The target was an HTH hxlR-type domain-containing protein from bacteria.

Target sequence: MPGRPVRGSDTGRPLMAALDLFGRRWVLRIVWELRDGPVGFRALQQRCDNMSSSVLRQRLTELLEARIVTQQPDTTYTLSELGHEAHQALRPLADWSEKWSQP

Starting minibinder sequence: GKAEAIAEARRRWEEQKAAARRRAEEIAAEGGPAALASLIELYLPMVLRREAYYRYLEKGLGVNTDDEDDEVEDFFSFLRSLISRLL

A model of the two together, with the target as the first chain:
Amino acid sequence: MPGRPVRGSDTGRPLMAALDLFGRRWVLRIVWELRDGPVGFRALQQRCDNMSSSVLRQRLTELLEARIVTQQPDTTYTLSELGHEAHQALRPLADWSEKWSQP
Amino acid sequence: GKAEAIAEARRRWEEQKAAARRRAEEIAAEGGPAALASLIELYLPMVLRREAYYRYLEKGLGVNTDDEDDEVEDFFSFLRSLISRLL
Repeated sequence: MPGRPVRGSDTGRPLMAALDLFGRRWVLRIVWELRDGPVGFRALQQRCDNMSSSVLRQRLTELLEARIVTQQPDTTYTLSELGHEAHQALRPLADWSEKWSQP
Repeated sequence: GKAEAIAEARRRWEEQKAAARRRAEEIAAEGGPAALASLIELYLPMVLRREAYYRYLEKGLGVNTDDEDDEVEDFFSFLRSLISRLL
């Protein structure tokens, strides 16, 4: 394969890209906190335990590029339709894995 | 005290990572039709456990965890590498 990408979010496989993205710190939390509609940057930061502004900006950039999040004209962030679908797809697995990990 | 609680939280997290690493290596070595699903079912709970661990350090014990720990990222990269080999 000419020019095969280095391992990570740009492997060219959708599953590996999803695992890479959703494995990054704060990503699942940000998606969770956006589930009920638009949230401004500072409010989202507060909901995410006052995380670093630089990290939040980086995660939002990654989520915008992945089309999981969109930014509204008033600068608030919301889940895209794809983002809502991702949230719904991951929730049952998270619930199941919690039950499976019980002693 | 506080220093002891931090050390215990870190020890528990190291134990969870070590157990997950051993289990992931067993799944990968055994292979078979369920290996991919089993590795994903291991990966996602560990992501959630990392989030809970960092939250406990920050909110419970006042530790700054803004930067990712290189050893934690190495662990998740290792799990992703095992999953990638099955694709």

All structures and effects on binding described here were computed, and none was measured in an experiment.

Round 1 introduced E41S + V47R + K59R, and predicted affinity fell sharply. On the binder's second helix, E41 had rested against target W96, V47 against target G23 and K59 against target D49. The variant had no reliable placement on the target. An arginine may have been too bulky for the close approach to G23, but the three mutations could not be judged separately.

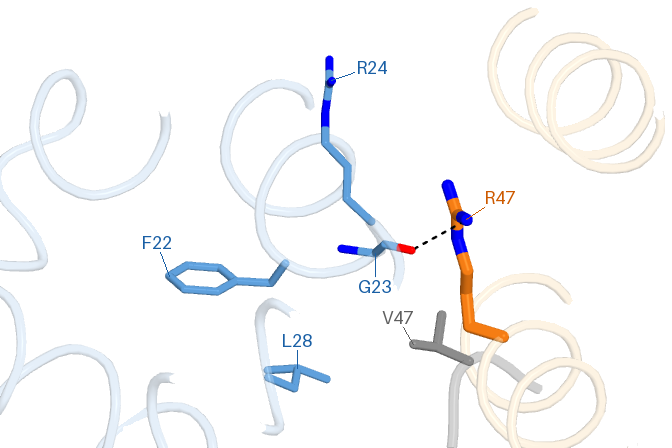
V47R near target F22, G23, R24 and L28, with the old side chain in gray, the new one in orange and target residues in blue. Here and below, any dashes link polar atoms that lie close in one sampled model; the text follows the consensus of the predictions, so the two can differ.

In round 2, L44Y + R50Y + E68L was predicted to destabilize the complex. Binder L44 had packed against target L93, and R50 had hydrogen-bonded to the backbone of target G23 while lying along R25. E68, on the binder's third helix, had only grazed the target. The new binding geometry was uncertain, so crowding at position 44 and loss of the arginine's hydrogen bond remained only possible explanations.

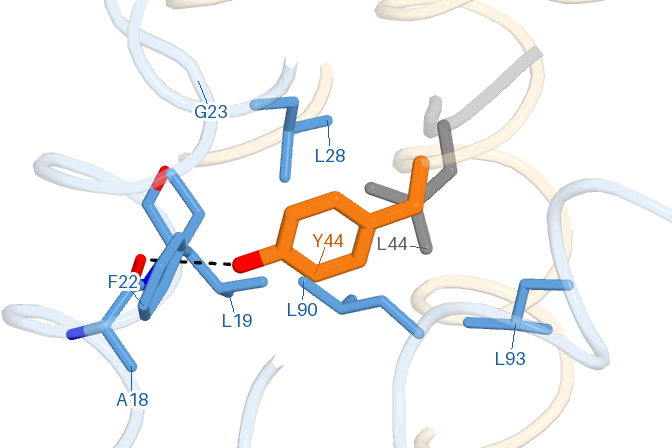
L44Y among target L19, F22, L28, L90 and L93.

With L44A + E51L + Y54W in round 3, the modelled interface deteriorated greatly. The mutations shortened the leucine touching target L93, removed the carboxylate that hydrogen-bonded to the backbone of target W26, and enlarged the ring lying on target R25. Any of these could have been costly, and no dependable pose emerged to distinguish them.

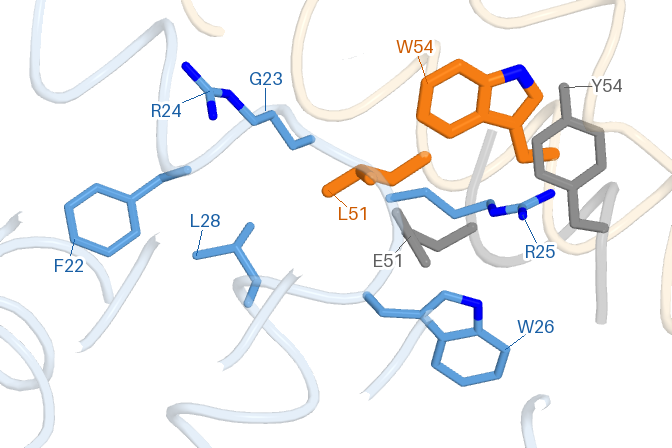
E51L + Y54W beside target R24, R25, W26 and L28.

Round 4 tested E51D alone, and predicted affinity rose substantially. The aspartate kept the hydrogen bond to the backbone of target W26 and also packed against R25 and W26. Binder V47 and L48 gained contact with target L28, and binder R55 with target D49. Holding the same charge on a shorter side chain probably let the second helix settle closer. This variant became the working design.

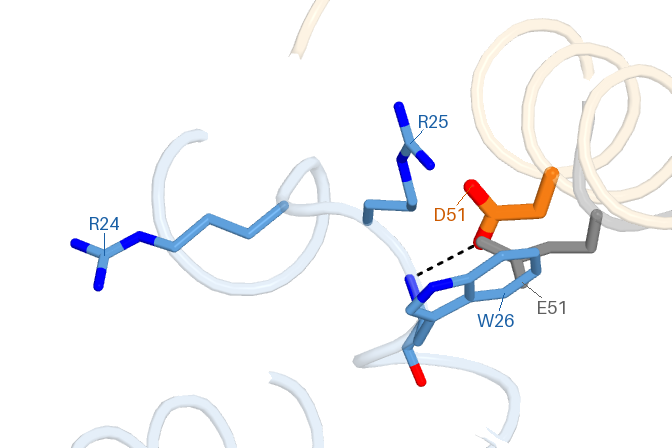
E51D beside target R24, R25 and W26.

E41R, in round 5, was expected to enhance affinity. In the working design, binder E41 had only brushed target L93 and W96, and the arginine likewise barely reached L93. These contacts did not explain the gain from reversing the charge. E41R was carried forward with E51D.

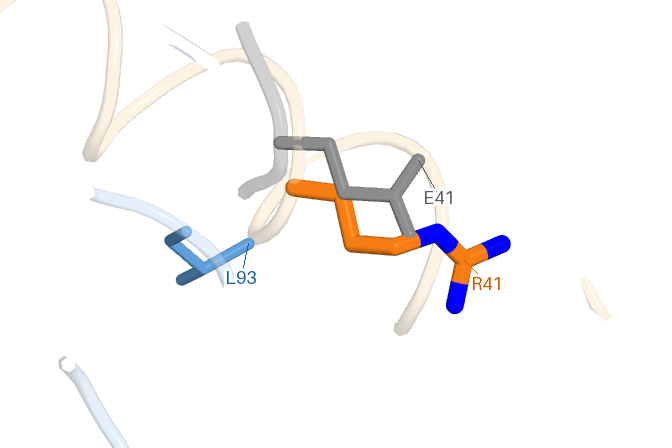
E41R near target L93.

Y43F in round 6 was predicted to destabilize the complex severely. The tyrosine, on the binder's second helix, had packed against target L19 and hydrogen-bonded to its backbone. Phenylalanine still touched L19 and also met G23, but could not form that bond. Binder D51 lost its hydrogen bond and packing with target W26, and binder R55 lost contact with W26 too. New contacts, including a salt bridge from binder R80 to target D20, did not compensate. The hydroxyl apparently helped hold the helix in position.

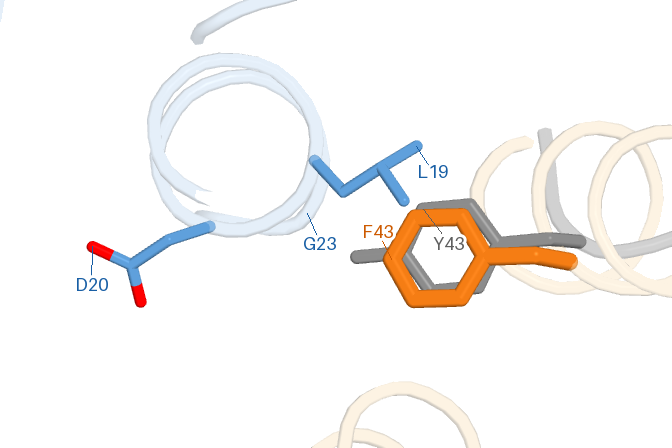
Y43F beside target L19, D20 and G23.

Predicted affinity fell with Y54A in round 7. The binder's tyrosine had covered target R25 and W26, whereas alanine reached only W26. The backbone of T65, in a binder loop, also lost its hydrogen bond to R25. Target R25 instead formed a salt bridge with binder D69 and lay near the like charge of binder R50. The ring had probably supported this arginine in a favorable position.

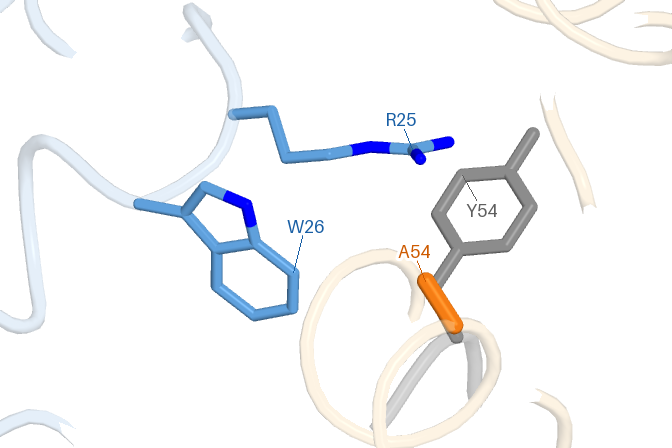
Y54A next to target R25 and W26.

Round 8 made the conservative mutation L79M, and the modelled interface deteriorated markedly. Neither side chain at this position on the binder's third helix made steady contact with the target, yet binder D51 and R55 lost their hold on target W26. Altered packing within the binder may have shifted the binding helix, though the contacts offered no direct cause.

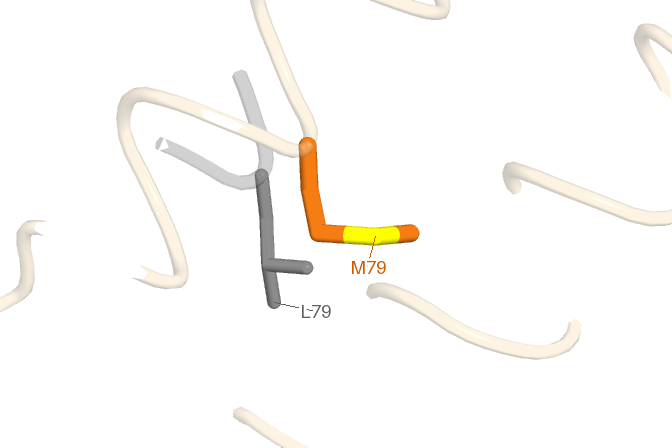
L79M, with no target residue close enough to be drawn.

A5E + R12E + R49N, in round 9, was expected to reduce affinity considerably. On the binder's first helix, position 5 stayed clear of the target and position 12 lost a marginal touch with target P103. On the second, asparagine packed against target W100 as R49 had. Binder D51 and R55 again parted from target W26. The mutations made the binder much more negative, but neither charge nor any single position could be assigned the loss.

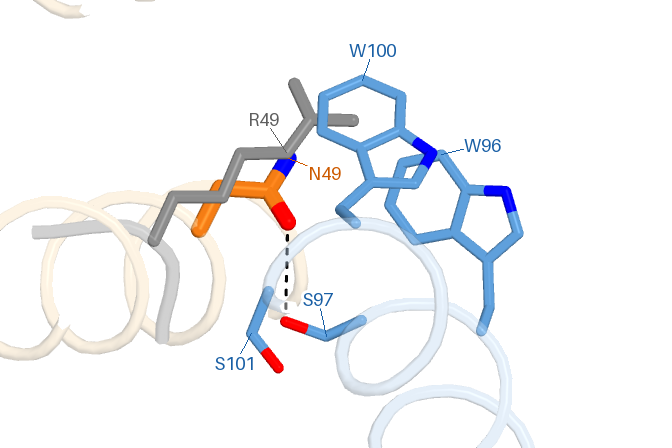
R49N near target W96, S97, W100 and S101.

Round 10 tried R49W by itself, and predicted affinity dropped steeply. Tryptophan packed against target W100 just as the binder's arginine had, and no other contact changes accounted for the result. Simply offering W100 an aromatic partner was not enough.

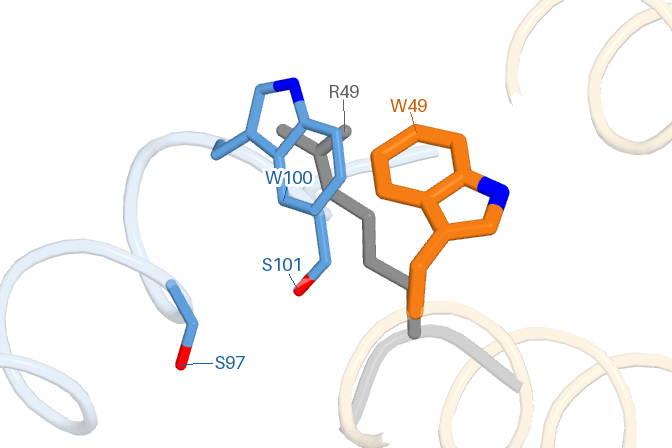
R49W near target S97, W100 and S101.

In round 11, Y43L was predicted to destabilize the complex strongly. Leucine had neither the ring that had lain against target L19 nor the hydroxyl that had bonded to its backbone, and the binder's placement became uncertain. Together with Y43F, this suggested that hydrophobic contact alone could not replace the tyrosine.

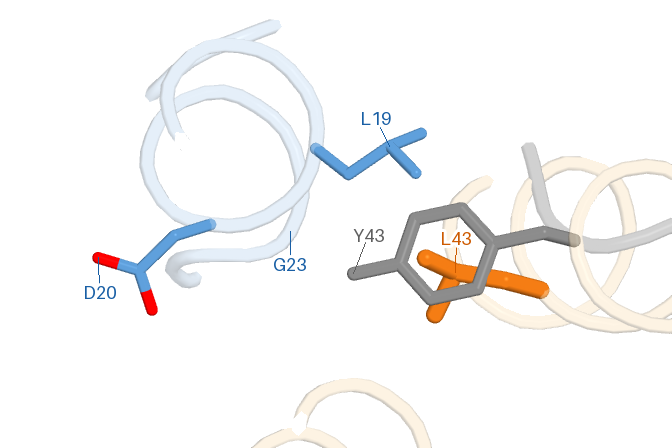
Y43L beside target L19, D20 and G23.

The modelled interface deteriorated greatly with R49I in round 12. Isoleucine kept the contact with target W100 and added W96, while binder L36 reached target L15. However, binder R55 left target W26, and the backbone of binder T65 lost its hydrogen bond to target R25. The added hydrophobic contact seemed to come at the expense of the fit around those residues.

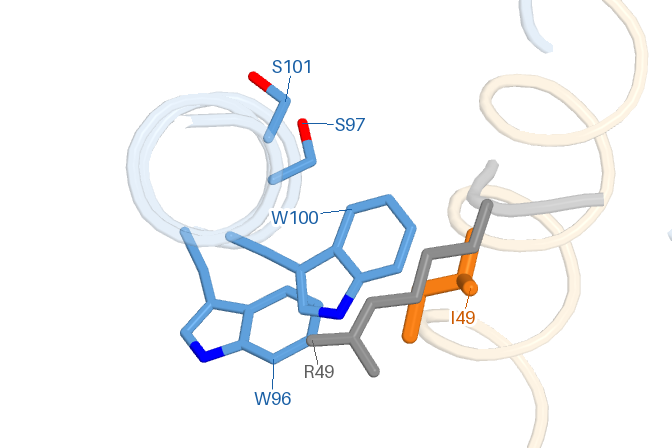
R49I near target W96, S97, W100 and S101.

R49A, in round 13, was expected to reduce affinity, though less than the tryptophan or isoleucine had. Alanine made no steady contact with the target, giving up the arginine's packing on W100. Binder Y43 and R50 gained contact with target G23 and R25 respectively, but binder D51 and R55 disengaged from target W26.

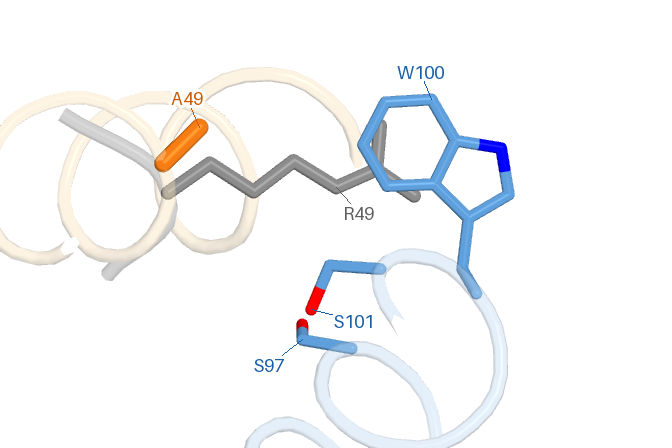
R49A near target S97, W100 and S101.

Round 14 introduced R80V on the binder's third helix, and predicted affinity fell a long way. The arginine had packed against target M16, which the shorter valine hardly reached. Binder R50 gained a hydrogen bond to the backbone of target R24 and packing on R25, while binder D51 and R55 lost target W26. The long side chain may have braced the binder against M16, and valine's poor fit to helices may also have mattered.

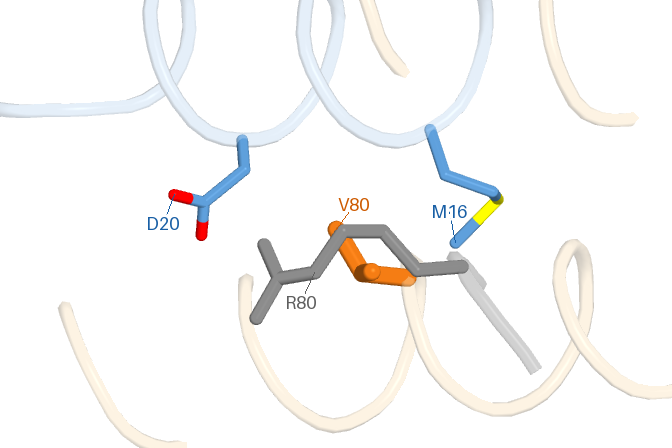
R80V near target M16 and D20.

R49Q in round 15 was predicted to destabilize the complex. Glutamine only skimmed target W100, and the contacts of binder D51 and R55 with target W26 disappeared once more. Every replacement of R49 had now fared worse, whether or not it packed on W100. The arginine's charge or its role within the binder might therefore have mattered more than that contact.

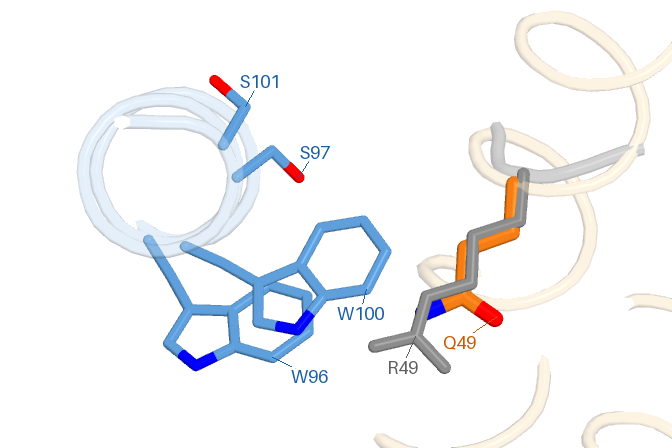
R49Q near target W96, S97, W100 and S101.

Round 16 combined I40V + L44I + P45Q on the binder's second helix, and the modelled interface improved. V40 only grazed target L15 and L19, where I40 had packed on L15. I44 extended the leucine's contact with target L93 to L28 and L90. Q45 exchanged the proline's packing on target W96 and W100 for a hydrogen bond to the backbone of L93. Binder R41 gained a hydrogen bond to the backbone of target P92, and binder Y43 and L48 reached target G23 and W96 respectively, although binder R49 left W100. Removing a proline may have relaxed the helix, and isoleucine may have filled the hydrophobic patch better, but neither effect was isolated. All three mutations were kept.

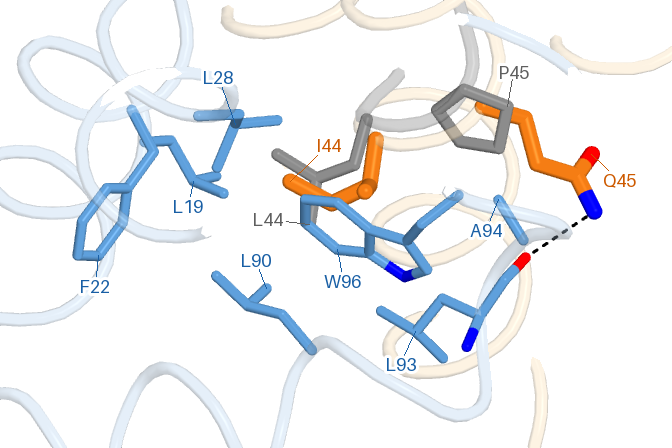
L44I + P45Q among target L28, L90, L93, A94 and W96.

The best design overall carried I40V + E41R + L44I + P45Q + E51D. Its interface was modelled with confidence, and its predicted affinity was far above that of the starting design.

Final sequence: GKAEAIAEARRRWEEQKAAARRRAEEIAAEGGPAALASLVRLYIQMVLRRDAYYRYLEKGLGVNTDDEDDEVEDFFSFLRSLISRLL

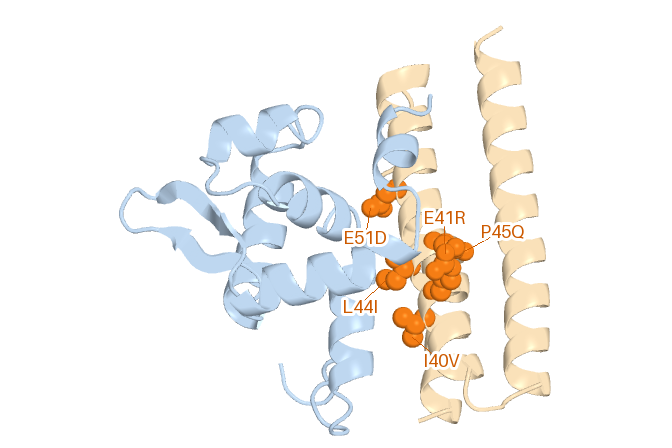
The whole final complex, with the target in pale blue, the binder in pale orange and side chains that differ from the start as orange spheres.

The predictions favored a binder whose second helix fitted closely against target R25 and W26. This called for a short acidic side chain at binder position 51 to bond to the W26 backbone, and a tyrosine at 54 to cover both residues. Binder E58 and T65 held R25 through a salt bridge and hydrogen bonds, while R55 touched W26 and paired with target D49.

Along the same helix, the favored design had tyrosine at 43, bonded to the backbone of target L19, and aliphatic side chains at 44, 47 and 48 against target L28 and the neighboring L90, L93, W96 and W100. Binder R41, Q45 and R50 added hydrogen bonds to the target backbone. From the third helix and the tail, binder R80, I83, S84 and L87 covered target L15, M16 and L19.

The predictions argued against removing the hydroxyl of binder Y43, shortening Y54 or R80, and replacing R49 or L79, even though L79 lay outside the interface. Arginine at 47, and tyrosine or alanine at 44, were suspect but were tried only in combination. The most frequent warning sign was loss of the hydrogen bond from binder D51 to target W26, often after a mutation some distance away.